Biochemist: This site sets a mixed chemical problem: its helices present leucines and phenylalanines right beside acidic side chains, so a binder has to cover a greasy surface while accommodating charge. The target is an Hpt domain-containing protein from Rhodobacterales, and the binder is an antibody Fv.

The target sequence is: MIDWNKVHELREDIGREDFSEVVDLFLEEVELTIAALGNADRSMEHDLHFLKGSASNLGFVAFADLCRQGETAASQGNAGKVNVPEIVGIYRDSKDAFLTDFDLKLAG

The starting design is: VH: QVQLVQSGAEVKKPGSSVKVSCKASGYTFIIHAISWVRQAPGQGLEWIGGIIPLFGITNYNAKFQGRVTITVDKSTTTAYMELSSLRSEDTAVYFCARSHVKSKKPGMDVWGQGTTVTVSS VL: DIQMTQSPSSLSASVGDRVTITCKASQSEDINVAWYQQKPGKAPKFLIYANSNLESGVPDRFSGSGSGTDFTLTISSLQPEDFATYFCQQDYNYSLTFGQGTKLEIK

How do the two fit together?

Structural biologist: Every structure and outcome here is a computed prediction, and none is an experimental measurement. Numbering is sequential along each chain, with no antibody scheme. In CDR-H2, heavy I52, L54 and F55 gather around target F26. CDR-H3 lies against target L25 and E29, while CDR-L3 reaches the stretch from target D41 to F50. Each mutant is compared with the parent, meaning the best design so far.

Biochemist: In predicted binding, is heavy L54E with heavy F55M an improvement or a regression?

Structural biologist: A large regression. In the parent, heavy L54 rests against target L10, I14 and F26, and heavy F55 against target F26, S54, N57 and L58. The mutant cannot be placed reliably. A carboxylate among hydrocarbons is probably costly, as may be the loss of the ring, but the effects cannot be separated.

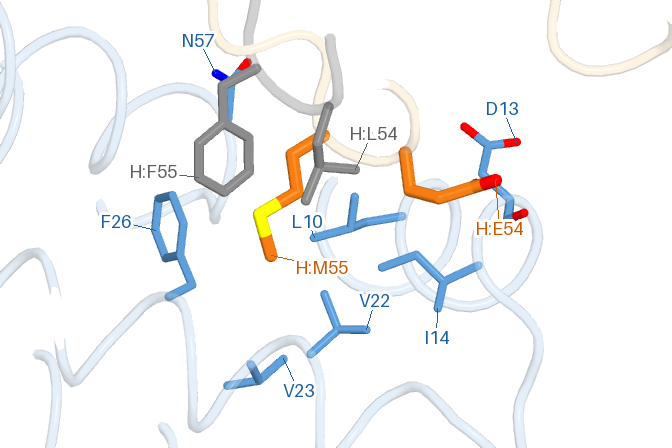
Heavy L54E and F55M near target L10, I14, F26 and N57, with old side chains gray, new ones orange and target residues blue. Each close-up shows one of several predicted models, with close polar atoms joined by dashes; only those that persist from model to model count as bonds in the text.

Biochemist: Would the Fv be expected to bind better or worse after heavy F55I and light Y94N?

Structural biologist: Far worse, by prediction. Light Y94 normally lies against target H46, D47 and F50 and hydrogen-bonds to D47. This mutant gives up an aromatic ring on each chain and has no dependable pose. The smaller replacements may cover too little surface.

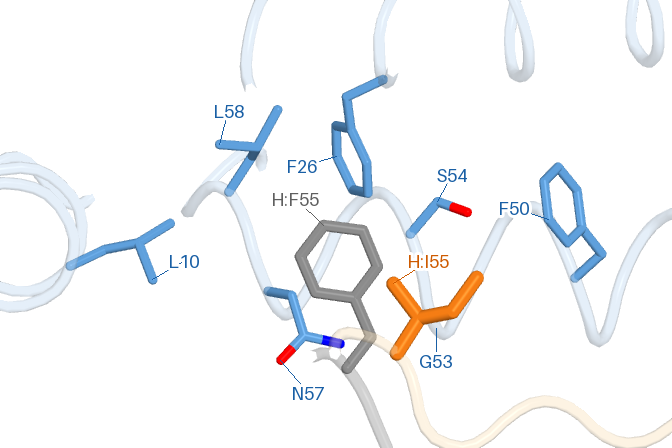
Heavy F55I beside target F26, S54, N57 and L58.

Biochemist: Does heavy K102N with light Y94Q reduce the modelled affinity?

Structural biologist: Yes, the modelled affinity drops. Heavy K102 only grazes target E29, so I suspect the removal of the light Y94 ring from target H46 and F50. That remains an inference, since both residues change and the mutant's position is uncertain.

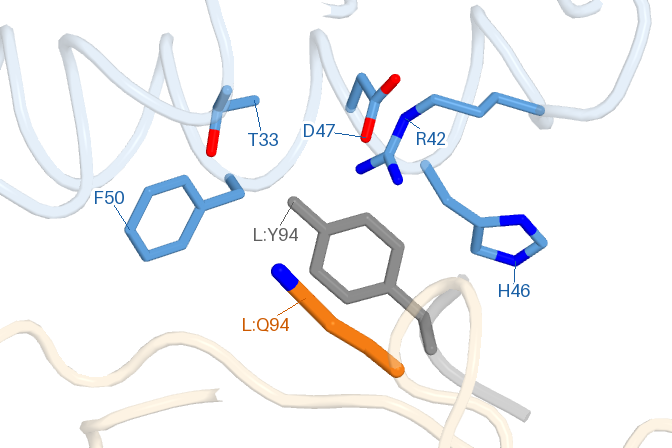
Light Y94Q, laid onto the parent's pose, near target H46, D47 and F50.

Biochemist: If we make heavy I52Q and light Y94I, do we lose predicted affinity?

Structural biologist: Yes, it is predicted to fall steeply. Heavy I52 touches target F26 and F50, and light Y94 also meets that F50. No trustworthy pose emerges, but glutamine would put a polar amide against those rings, and isoleucine lacks tyrosine's flat face.

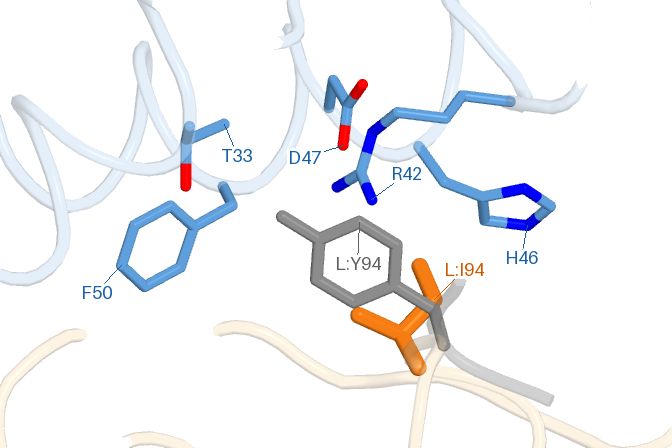
Light Y94I, overlaid on the parent's pose, with target T33, H46, D47 and F50.

Biochemist: Is heavy L54Y with light N93Y a step forward or back?

Structural biologist: A long step back in computed binding. Heavy L54 sits among target L10, I14 and F26, while light N93 contacts target R42 and S43 and hydrogen-bonds to the latter's backbone. Tyrosine might be too bulky at either place, though there is no reliable structure to show a clash.

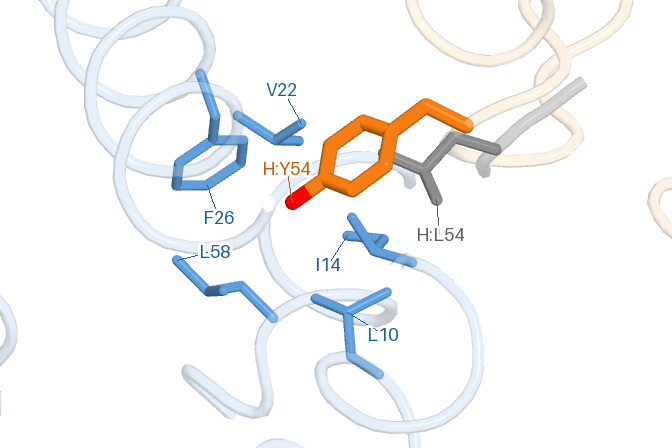
Heavy L54Y among target L10, I14, V22 and F26.

Biochemist: Should we expect better or worse binding after heavy I30V and heavy F55Y?

Structural biologist: Worse, according to the prediction. Valine shortens the side chain that meets target I14, and tyrosine adds a hydroxyl to the ring beside target F26 and L58. These are modest changes, yet the binding mode becomes uncertain, and the contacts do not say which is responsible.

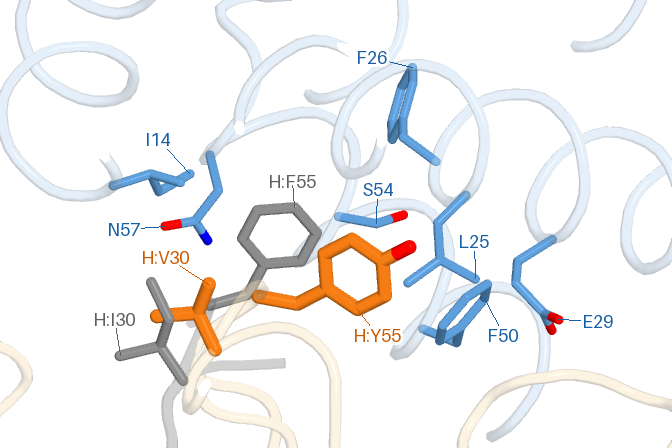
Heavy I30V and F55Y with target I14, F26, F50 and N57.

Biochemist: Do heavy I57Q and heavy V101R lower the computed affinity?

Structural biologist: Yes, computed affinity is much lower. Heavy I57 covers target F50 and G53, and heavy V101 meets target L25 and E29. Arginine could in principle pair with a nearby glutamate, but no convincing complex forms. Both positions may need their nonpolar surface.

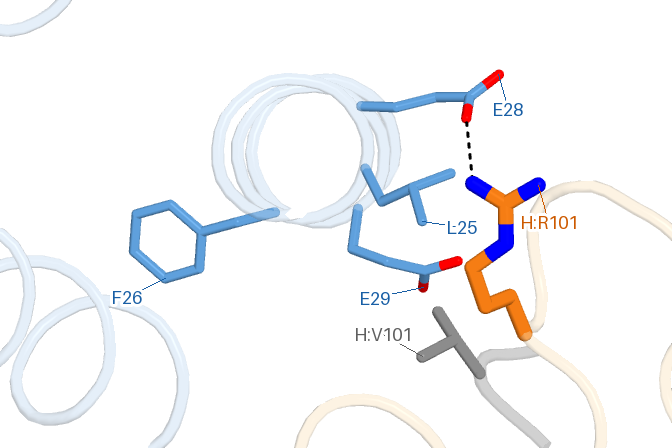
Heavy V101R near target L25, F26, E28 and E29.

Biochemist: With heavy S103N and light E29H, is any predicted affinity lost?

Structural biologist: No, it is predicted to hold about level, and the parent stays. The hydrogen bonds from heavy S103 to target E29 disappear, and heavy K104 leaves target L25. Meanwhile light H29 still touches target D41, without the glutamate's like charge. A loss and a gain may cancel, or both may matter little.

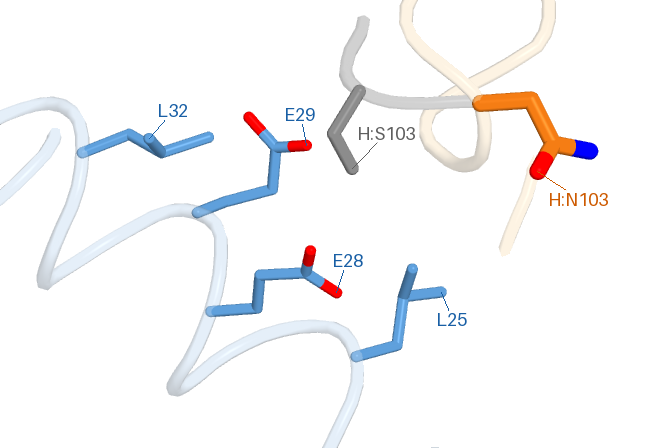
Heavy S103N beside target L25, E28, E29 and L32.

Biochemist: Is heavy F55L with heavy V101L an improvement or a regression over the parent?

Structural biologist: A regression in predicted binding. The parent's contacts around target F26 and L25 have no reliable counterpart in the mutant. Both replacements are hydrophobic, which suggests that shape also matters at one or both positions.

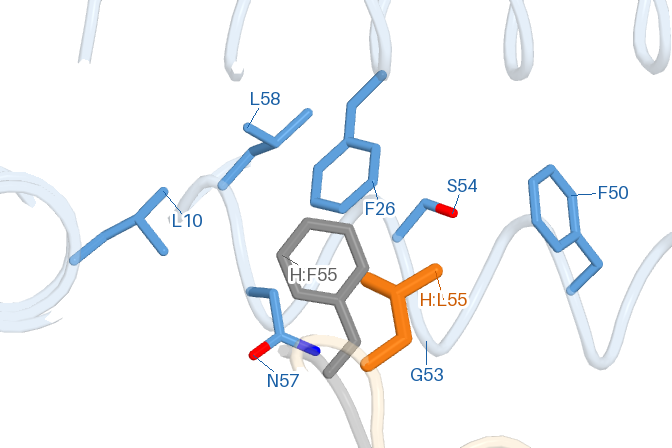
Heavy F55L with target L10, F26, S54, N57 and L58.

Biochemist: Would modelled binding be better or worse after heavy L54V and light S95I?

Structural biologist: Better in the model, so this becomes the parent. Heavy V54 keeps target I14 and F26 but releases L10, which heavy F55 picks up. Light S95 has no lasting contact, whereas isoleucine reaches target H46. Heavy V101 also gains target F26. Against that, light Y94 loses its hydrogen bond to target D47, and heavy K102 approaches the like charge of target R42. The added packing plausibly outweighs those costs, though neither mutation can take sole credit.

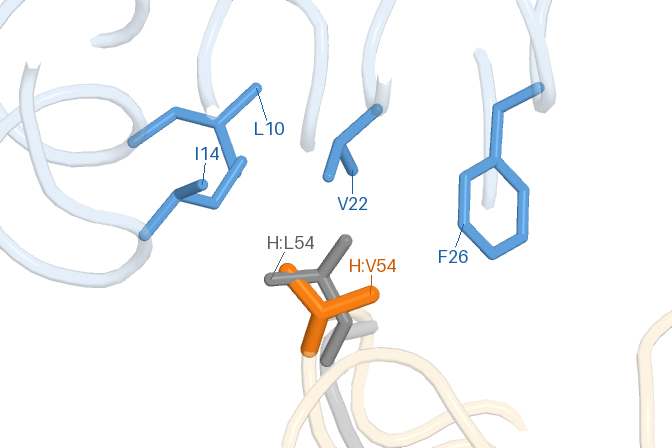
Heavy L54V next to target L10, I14, V22 and F26.

Biochemist: Does heavy V54N with heavy F55H weaken the predicted binding?

Structural biologist: Yes, it is predicted to be weaker, and the Fv docks differently. Both residues leave target F26 and hydrogen-bond to target E29, with heavy N54 also touching target L25 and heavy H55 touching target F50. The more polar loop tip seems to find a polar partner that does not repay the lost hydrophobic contact.

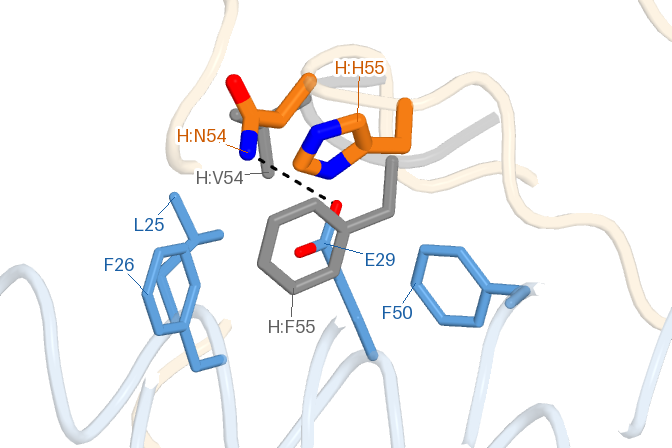
Heavy V54N and F55H near target L25, F26, E29 and F50, with the parent laid onto the mutant's pose.

Biochemist: If we make heavy F55Y and light E29T, does the expected affinity fall?

Structural biologist: No, expected affinity is roughly kept, and the parent is retained. Heavy Y55 preserves the backbone hydrogen bond to target N57 and the contact with S54, but trades target L10, F26 and L58 for F50. Light T29 no longer meets target D41, removing a close pair of acids. That relief may offset poorer packing. The earlier tyrosine mutant differs in both parent and partner mutation, so the contrast has no single clear cause.

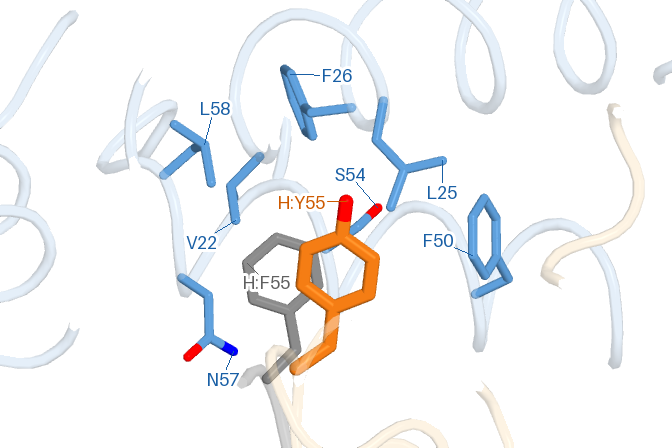
Heavy F55Y among target F26, F50, S54, N57 and L58.

Biochemist: Is heavy I30H with light Y94F an improvement or a regression?

Structural biologist: Neither; it is predicted to perform on par and is not carried forward. Heavy H30 still touches target I14. Light Y94 in this parent hydrogen-bonds to target T33 and lies against H46 and F50, while phenylalanine makes no persistent contact. The pose shifts, bringing heavy V54 to target V22 and N57 and heavy F55 to target L25, which may compensate.

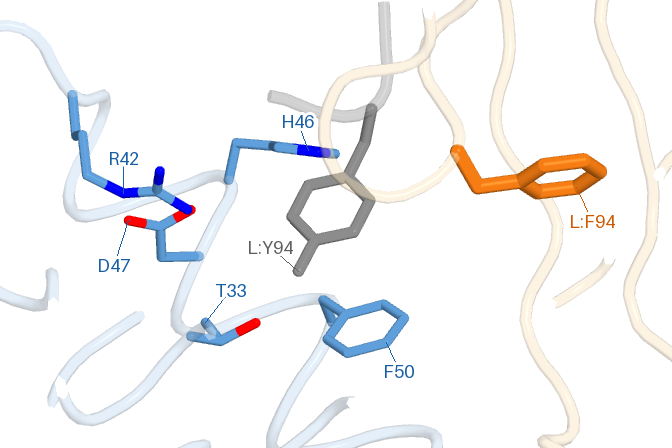
Light Y94F near target T33, H46, D47 and F50.

Biochemist: Would heavy K104E and light Y92F make the computed binding better or worse?

Structural biologist: Better, as computed, and both pass into the new parent. Heavy E104 gives up the lysine's contact with target L25, which heavy K102 takes over as it leaves target R42. Light F92 keeps target R42 and adds D41, while heavy V101 loses target E29. Less repulsion between positive charges could help, as could the extra packing.

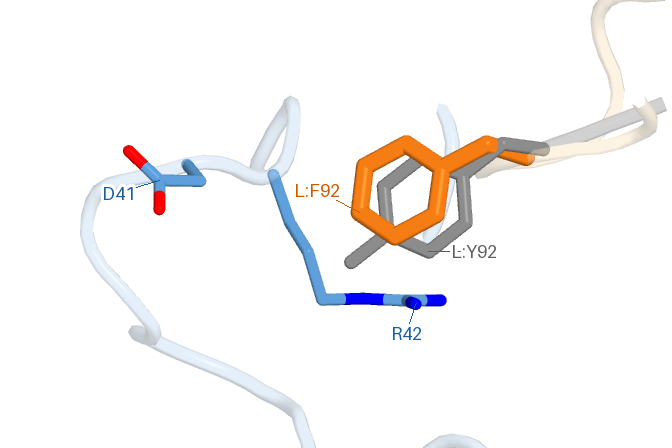
Light Y92F beside target D41 and R42.

Biochemist: Do light E55H and light F92Y reduce the predicted affinity?

Structural biologist: No, they are predicted to raise it, and this mutant becomes the parent. The restored tyrosine touches target D41 and R42 and adds a hydrogen bond to D41. Heavy F55 gains target V22, although the salt bridge from heavy K74 to target D13 goes. Light 55 has no stable contact before or after, so any effect is presumably indirect, perhaps through less negative charge facing an acidic target. Since both directions of the swap at light 92 accompany gains, the hydroxyl's worth is unsettled.

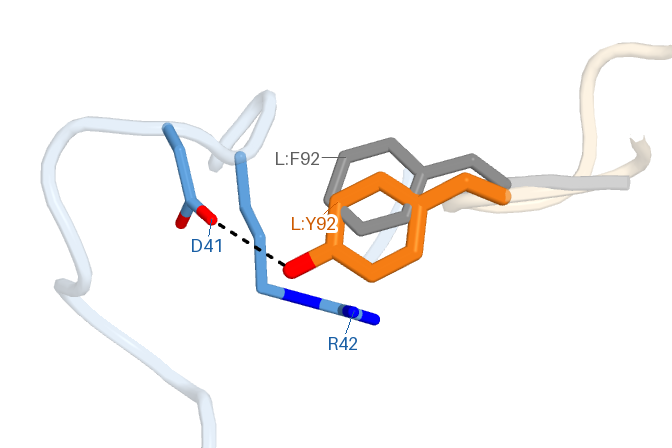
Light F92Y with target D41 and R42.

Biochemist: If we make heavy F55V and heavy I57V, do we lose modelled affinity?

Structural biologist: Yes, modelled affinity falls sharply, and the parent stands. Heavy F55 spans target L10, V22, F26, S54, N57 and L58, with heavy I57 alongside on target F50 and G53. Valines are probably too short to fill that surface, and the mutant finds no credible placement.

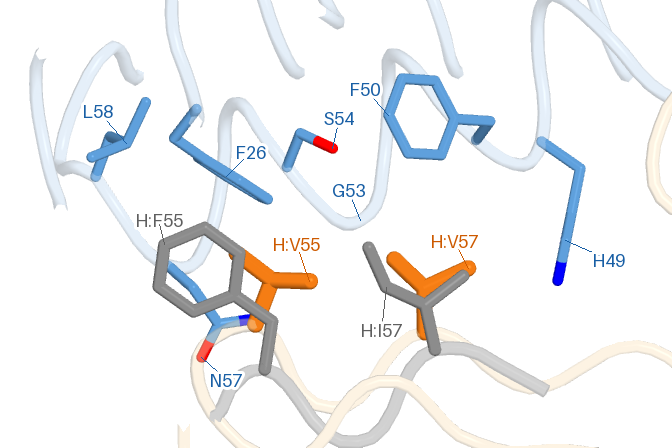
Heavy F55V and I57V near target F26, F50, G53, N57 and L58.

Biochemist: Which design comes out best overall?

Structural biologist: The current parent, predicted to bind far better than the start and with a confidently modelled interface. It carries heavy L54V and K104E with light E55H and S95I, and light 92 is tyrosine again.

Its sequence is: VH: QVQLVQSGAEVKKPGSSVKVSCKASGYTFIIHAISWVRQAPGQGLEWIGGIIPVFGITNYNAKFQGRVTITVDKSTTTAYMELSSLRSEDTAVYFCARSHVKSEKPGMDVWGQGTTVTVSS VL: DIQMTQSPSSLSASVGDRVTITCKASQSEDINVAWYQQKPGKAPKFLIYANSNLHSGVPDRFSGSGSGTDFTLTISSLQPEDFATYFCQQDYNYILTFGQGTKLEIK

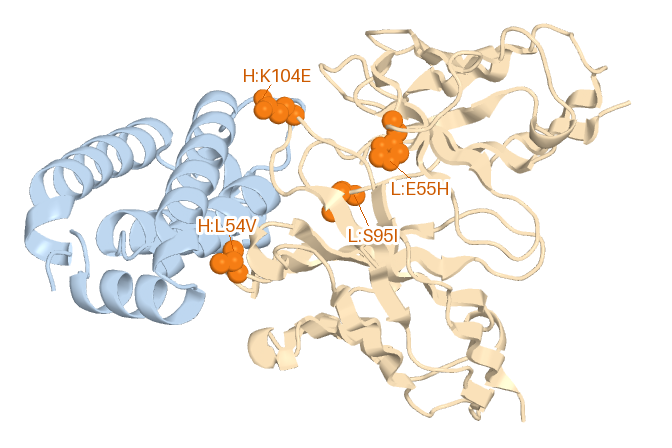
The whole final complex, with the target pale blue, the binder pale orange and side chains that differ from the start as orange spheres.

Biochemist: What does this target want from a binder?

Structural biologist: The predictions favor a hydrophobic CDR-H2 over target F26 and F50: phenylalanine at heavy 55, a compact aliphatic residue at heavy 54, and isoleucines at heavy 52 and 57, with backbone hydrogen bonds from heavy 55 and 58 to target N57 and H49. Valine at heavy 101 extends that cover to target L25. On the light chain they favor aromatic rings at 92 and 94, and isoleucine at 95 against target H46. Heavy 103 and light 29 appear more forgiving.

They disfavor polar or charged replacements in the hydrophobic center, a bulky ring at heavy 54, and nonaromatic residues at heavy 55 or light 94. Because the mutations come in pairs, each preference is an inference from the pattern across mutants.